# A nanobody against a macro domain-containing protein

The target is a macro domain-containing protein.

Target sequence: MQFPTPPTGTIFVFGSNLAGRHGKGAALTAVRRHGAIPGQGEGLQGQSYGIPTKDERIATLSLDRIEWHVIRFVEFAIDNPQLRFFVTRIGCGLAGYDDDEIAPFFKDAPENCMLPAGWRS

Starting nanobody, numbered sequentially along the chain: EVQVVESGGGLVQPGGSLRLSCAASGFPSSIIINNMGWYRQAPGNQHERVAIIFLDGRTFYPDSVKGRFTISRDNAKNTGYLQMNSLKSEDTAVYYCAAVLGIGELRRYWGQGTQVTVSS

A model of the two together, with the target as the first chain:
């Protein structure tokens, strides 16, 4: 699956695991194209930002744990209004959640966050 | 100017309780605080978020404090509270409050911190 290409100068926000094993999906794209750092599971890395959706053993995190990490991302985005963030459908690929389960976590995302289609309702 | 001021820190024995307060001011009454959060930093550590409360009343906590800490807010007073129970020595830190609000763009405003020390 090929992910949409973000606008130039935008931070690529991808679903990660806590171990930083960026081996598949958006995480692999982040390593190959956006400077994500193997071994770093969360936060800004190169021109990318990891939001953990899986634990150190690559098992899917519960929704409340993902929301805790999404809140941390939203805080980072608020604190960095000079950056723009291209947010992928974190949690909805390999982690297996539906858009309607994850999208509400981003309801307070600031204007510098480009969210997936339909997530800003 | 927007100000955020913490209070209620101090010295307490293990197993004790403290209630921290966070008062936000310096903005028009028409502006509503989007969320309020409590963060802590012990020497040599990164900041850790220990609680956040949203305008709709939803709250979130990390596992390290879940069940022991309770965040609440009084919107009429633009004040948030952190009730800390069953305190442990590892809870010793400077505790900071932050409030997110928009007078234009959303911004996060920080307090200066209040020391909490849990020691025999």
């Amino acid at each position: 699956m090929q992910f949409p290409t973000p606008p130039t100068g935008t931070i690529f926000v991808f679903g990660s695991n806590l171990a930083g094993r960026h081996g598949k999906g958006a995480a692999l794209t982040a390593v190959r194209r956006h400077g994500a750092i193997p071994g770093q599971g969360e936060g800004l890395q190169g021109q990318s930002y990891g939001i953990p959706t899986k634990d150190e053993r690559i098992a899917t995190l519960s929704l409340d744990r993902i929301e805790w990490h999404v809140i941390r991302f939203v805080e980072f985005a608020i604190d960095n209004p000079q950056l723009r963030f291209f947010v992928t459908r974190i949690g909805c690929g390999l982690a297996g959640y539906d858009d309607d389960e994850i999208a509400p976590f981003f309801k307070d995302a600031p204007e510098n966050c480009m969210l997936p289609a339909g997530w800003r309702s | 100017e927007v100000q955020v001021v913490e209070s209620g820190g101090g010295l307490v024995q293990p197993g004790g309780s403290l209630r921290l307060s966070c008062a936000a001011s310096g903005f028009p009454s028409s502006i509503i605080i989007n969320n309020m959060g409590w963060y802590r930093q012990a020497p040599g550590n990164q900041h850790e978020r220990v609680a956040i409360i949203f305008l709709d009343g939803r709250t979130f906590y990390p596992d390290s404090v879940k069940g022991r800490f309770t965040i609440s807010r009084d919107n009429a007073k633009n004040t948030g509270y952190l009730q800390m129970n069953s305190l442990k020595s590892e809870d010793t830190a400077v505790y900071y409050c932050a409030a997110v609000l928009g007078i234009g763009e959303l911004r996060r405003y920080w307090g200066q911190g209040t020391q909490v020390t849990v020691s025999s």

All structures here, and all judgments of whether a change helps, harms or preserves binding, are computed rather than measured.

## Side chains of CDR2 and CDR3

Trial 1 makes L55->D in the binder's CDR2 and ranks far worse than the starting design, which serves as the reference. L55 has no lasting contact with the target, yet the variant cannot be placed on it with confidence. The contacts do not explain the loss, and leucine stays.

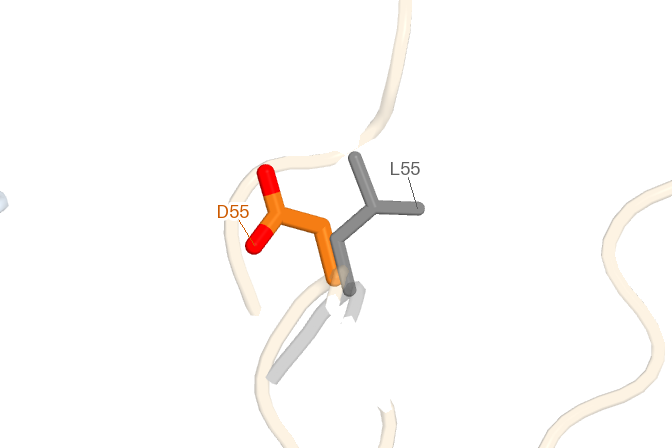
L55->D laid onto the reference pose, with the old side chain gray and the new one orange; target residues, blue in close-ups, are too distant to be drawn here. Each close-up shows one of several predicted models, with close polar atoms joined by dashes; the text follows the consensus of the predictions, so the two can differ.

In trial 2, L106->Y in CDR3 comes out far behind in the prediction. The leucine only grazes target I78 and D108, and with tyrosine no reliable binding arrangement emerges. A larger, more rigid side chain may not fit here, and L106 is retained.

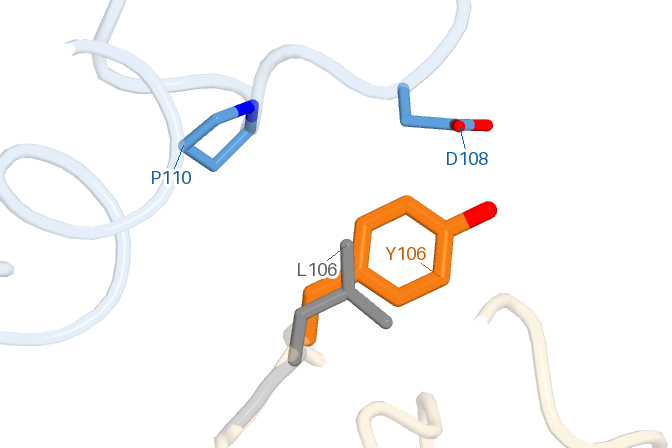
L106->Y with target D108 and P110.

Trial 3, F54->Y in CDR2, is predicted to impair binding severely. F54 rests against target I71, whereas the tyrosine variant has no dependable placement. The only chemical difference is a hydroxyl, which may lack room or a hydrogen-bond partner. The reference is unchanged.

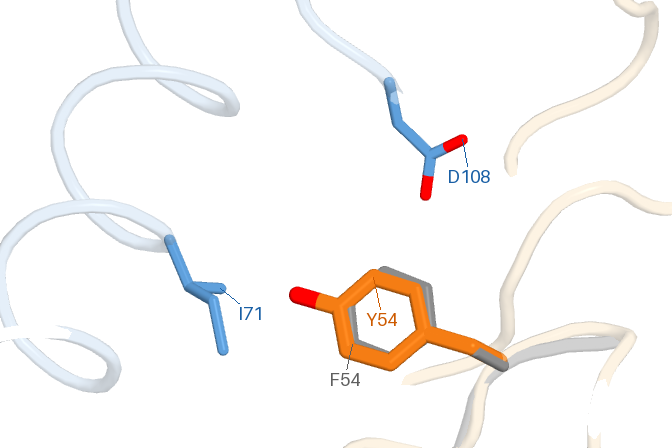
F54->Y laid onto the reference pose, with target I71 and D108.

With R108->H in CDR3, trial 4, computed binding goes down sharply. Binder R108 lies against target E75 and forms salt bridges with E75 and D79, a helical turn apart. Histidine leaves the complex uncertain, probably because it is too short and too seldom charged to serve these acidic residues. Arginine stays.

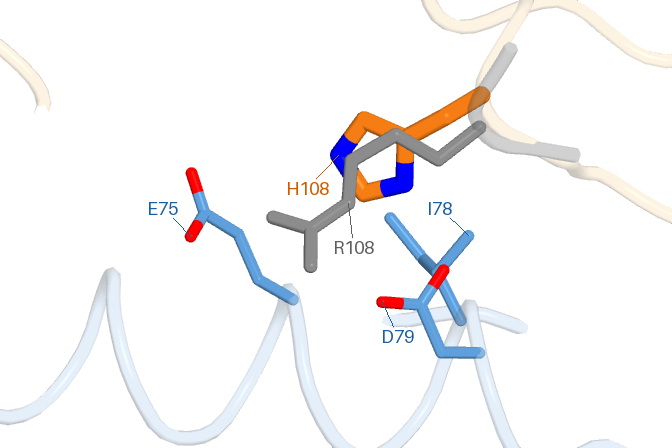
R108->H with target E75, I78 and D79.

Trial 5 makes G102->K, also in CDR3, and ranks better. Glycine makes no persistent contact, while the lysine just reaches target E111. Attraction between opposite charges is a plausible cause, though so faint a contact is thin evidence. This variant becomes the reference.

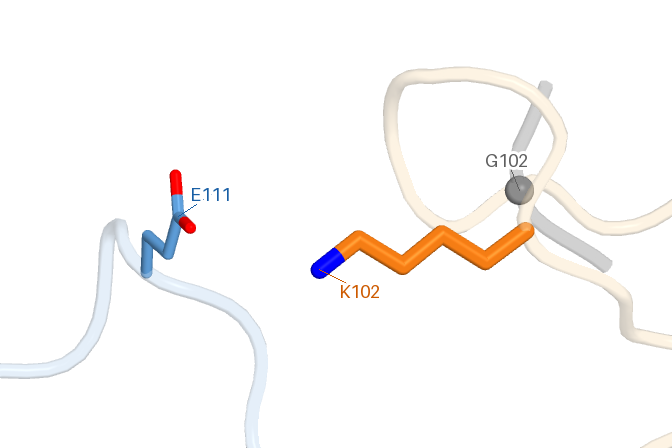
G102->K with target E111.

## CDR1 and CDR3 around target E75 and I78

In trial 6, N35->F in CDR1 comes out far ahead in the prediction. Asparagine has no steady partner, but the phenyl ring settles against target E75, I78 and D108. Binder framework residue R49 also shifts: it gives up target I71 and its salt bridge to E75, leans on R72 and hydrogen-bonds to the backbone of W68. The ring likely fills an underused space, covering nonpolar I78 and the carbon portions of the acidic side chains. F35 joins K102 in the reference.

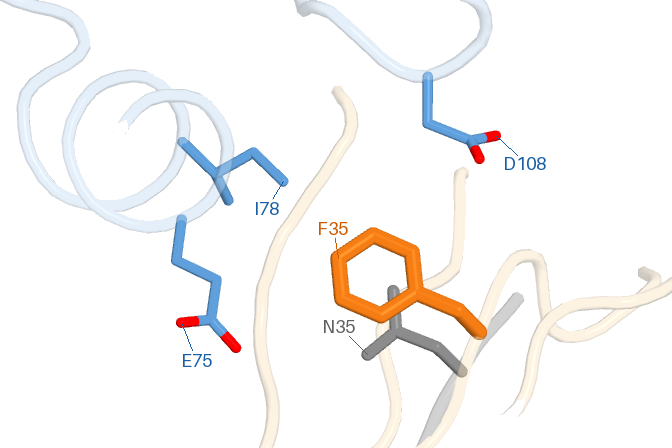
N35->F with target E75, I78 and D108.

Trial 7 tries R108->S and ranks far worse, so it is dropped. Serine has neither the reach nor the charge to reproduce arginine's salt bridges to target E75 and D79, and the binder has no trustworthy placement. Even with F35 present, the interface seems to depend on this arginine.

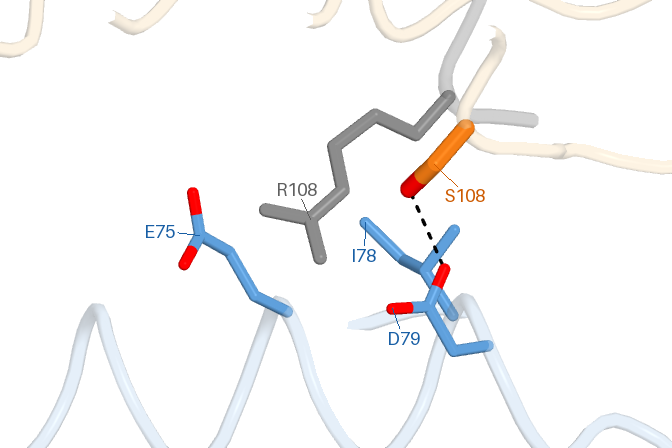
R108->S with target E75, I78 and D79.

Computed binding goes down steeply in trial 8, F35->R. Arginine trades the ring's packing for a salt bridge to target D108, and binder R49 regains its bridge to E75. Meanwhile binder Y39, V100 and L106 lose their packing against target E75, I78 and P110, respectively. Charge pairing apparently cannot replace a close nonpolar fit, even among acidic neighbours. F35 is kept.

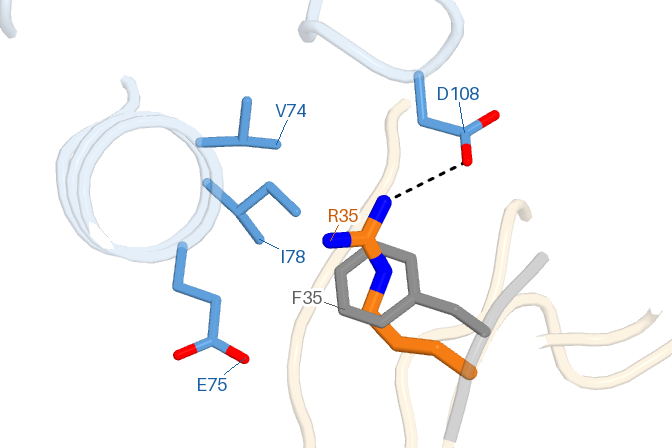
F35->R with target V74, E75, I78 and D108.

Trial 9, F35->T, falls far behind the reference in the prediction and is set aside. Threonine merely brushes target D108 and no longer covers E75 or I78, which suggests it is too small for the space. The salt bridge from binder R49 to E75 returns without making up the difference.

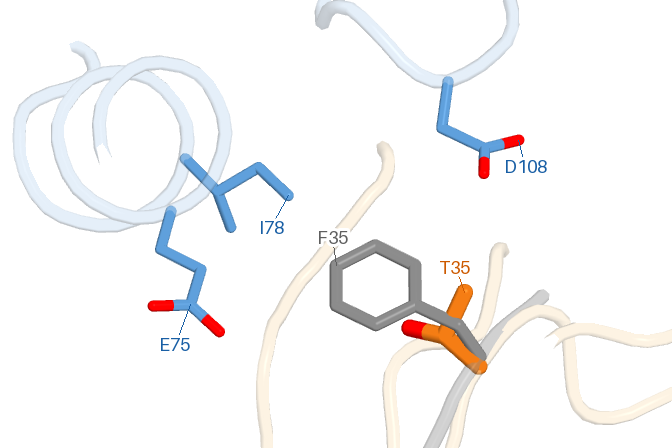
F35->T with target E75, I78 and D108.

In trial 10, V100->T in CDR3 is predicted to impair binding. Valine sits snugly on target I78, while threonine makes only glancing contact. The two have nearly the same shape, with a hydroxyl replacing a methyl, so the likely cost is polarity beside a hydrophobic side chain. Valine remains.

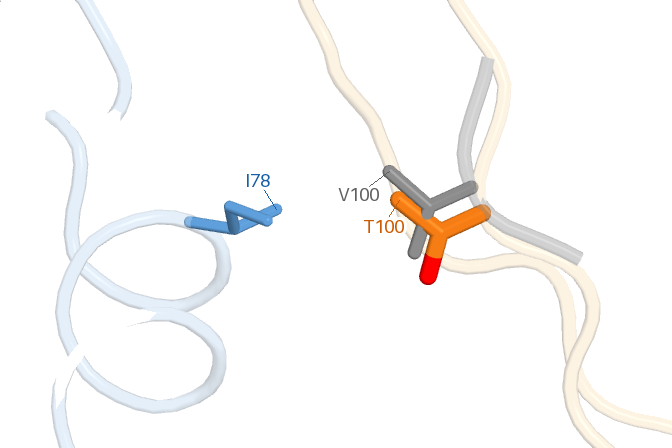
V100->T with target I78.

Trial 11 makes F35->G, which ranks far worse and is not kept. Without a side chain, position 35 loses its hold on target E75, I78 and D108, and binder V100 also stops packing against I78. The ring may therefore help seat its neighbours as well as make contacts of its own.

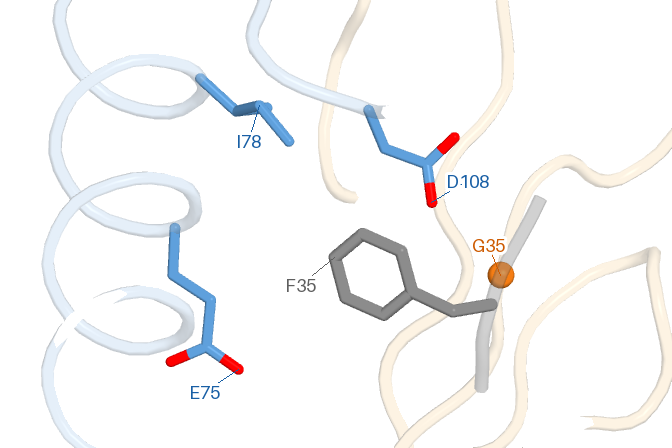
F35->G with target E75, I78 and D108.

## CDR2 along the target helix

Trial 12, F54->G, leaves computed binding about the same. Contact with target I71 disappears, as does the packing of binder L106 against target P110. The ring thus appears dispensable, which suggests that tyrosine's trouble in trial 3 comes from what it adds. The reference keeps F54.

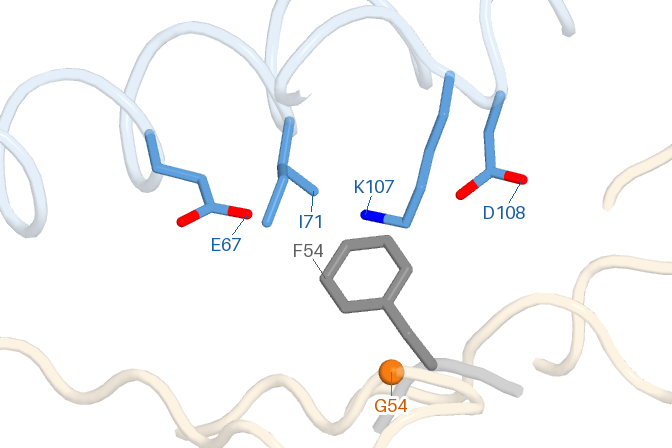
F54->G with target E67, I71, K107 and D108.

In trial 13, F60->L in CDR2 is predicted to improve binding. Leucine keeps the contacts with target E67 and W68 but lets go of I71. Elsewhere in the binder, F35 now reaches I71, F54 meets E67, and framework K66 forms a salt bridge with target D64. The smaller side chain may let the binder settle more closely along the helix. L60 is carried into the reference alongside F35 and K102.

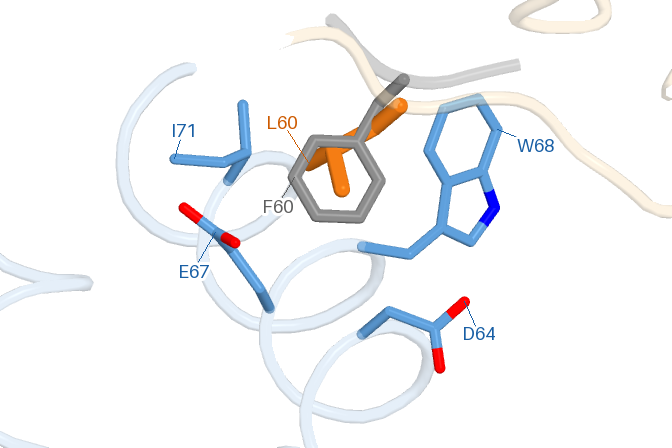
F60->L with target D64, E67, W68 and I71.

## The binder loops around target I71 and I78

Trial 14 makes R107->K in CDR3 and comes out about level in the prediction. Both side chains only skim target I78 and both are positive, so the interface has little apparent reason to change. R107 stays.

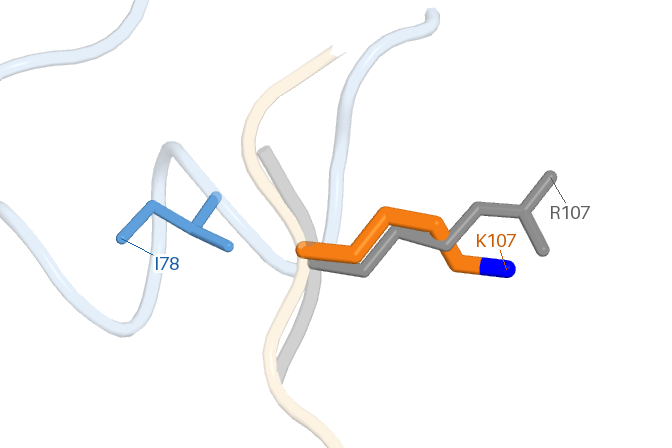
R107->K with target I78.

With F35->Y, trial 15, computed binding goes down. In the reference, F35 nestles among target I71, V74, E75, I78 and D108. Tyrosine hydrogen-bonds to E75 but packs only against D108, while binder I52 and V100 lose their close fit to target I71 and I78. Satisfying the hydroxyl may draw the ring away from the hydrophobic patch. The substitution is dropped.

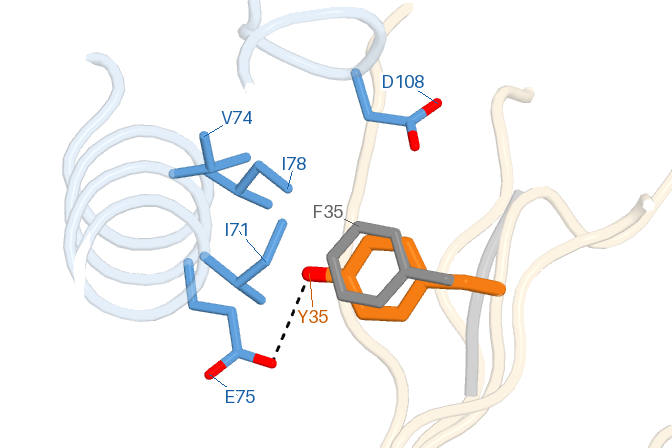
F35->Y with target I71, V74, E75, I78 and D108.

Trial 16, F35->Q, ranks far worse, and the reference stands. Glutamine makes only faint contact with target E75 and D108, and binder F54 slips off target E67, although binder R49 again pairs with E75. A flexible polar amide seems a poor match for the surface the ring covers.

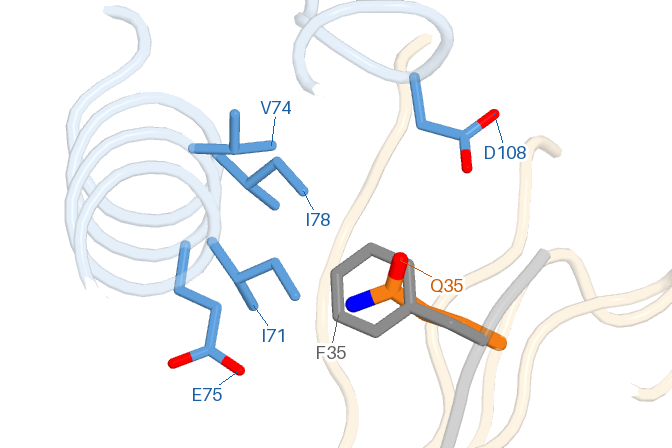
F35->Q with target I71, V74, E75, I78 and D108.

In trial 17, F35->L comes out behind in the prediction. Leucine lightly touches target I71 and E75 in place of the ring's broad packing. Like tyrosine, it costs less than the small or strongly polar replacements, suggesting that both bulk and nonpolar character matter. Phenylalanine is retained.

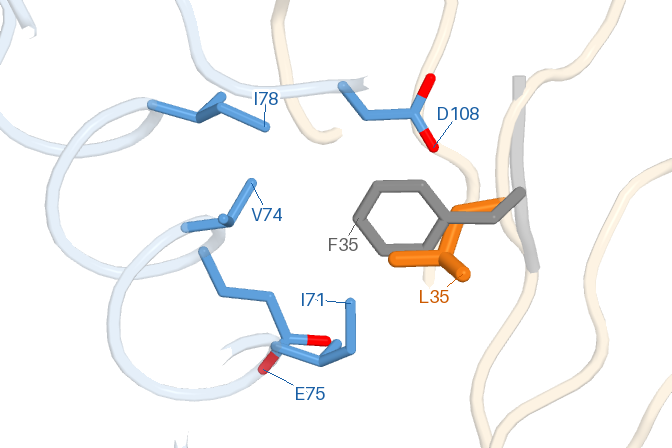
F35->L with target I71, V74, E75, I78 and D108.

Trial 18 makes F54->L and ranks about the same, leaving the reference in place. Where the ring rests on target E67 and I71, leucine only grazes those residues and K107, while binder I52 gains contact with target W68. As with glycine, packing at position 54 appears to contribute little.

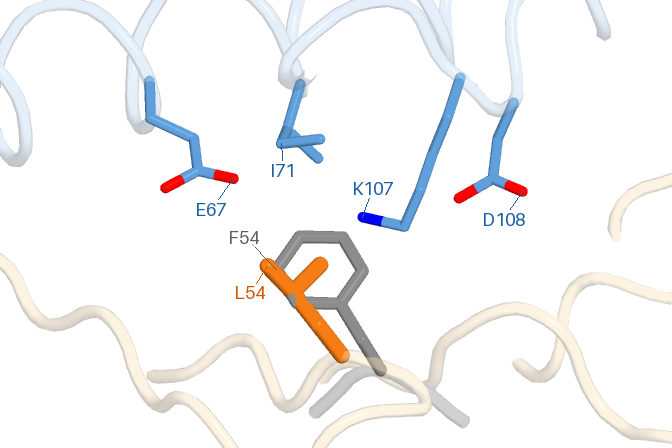
F54->L with target E67, I71, K107 and D108.

## The whole interface

The best design in the series carries N35->F + F60->L + G102->K. It ranks far better than the start, and its interface is predicted with confidence.

Final sequence: EVQVVESGGGLVQPGGSLRLSCAASGFPSSIIINFMGWYRQAPGNQHERVAIIFLDGRTLYPDSVKGRFTISRDNAKNTGYLQMNSLKSEDTAVYYCAAVLKIGELRRYWGQGTQVTVSS

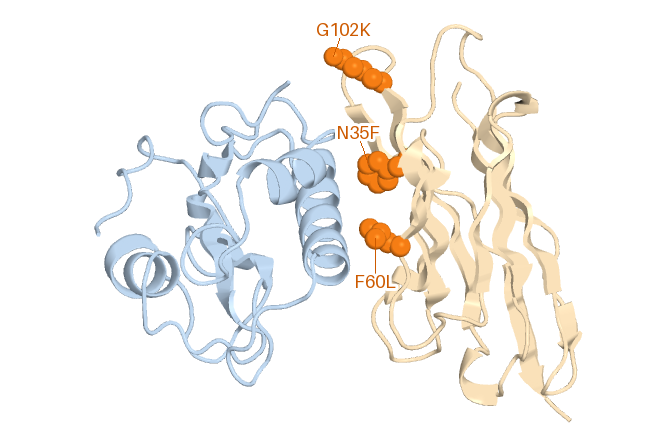
The final complex, with the target pale blue, the binder pale orange and the side chains that differ from the start as orange spheres.

The predictions favor a binder that covers the nonpolar face of the target helix from D64 to D79 and pairs with its acidic residues. Binder positions 35 and 108 stand out: phenylalanine at 35 spans target I71, V74 and I78, and arginine at 108 bridges target E75 and D79. Valine is preferred to threonine at 100, leucine to phenylalanine at 60, and lysine to glycine at 102.

The modelled interface also includes hydrogen bonds from binder N34, Y39 and R49 to target D108, E75 and the W68 backbone, salt bridges from binder R58 and K66 to target E67 and D64, and packing of binder I52 and P62 against target I71 and W68. No trial tests those positions.

Binder position 54 tolerates glycine or leucine, and 107 tolerates lysine. The predictions disfavor small, polar or charged side chains at 35, histidine or serine at 108, aspartate at 55, and tyrosine at 35, 54 or 106. Around the hydrophobic patch, they favor keeping close nonpolar packing over trading it for a new hydrogen bond or salt bridge.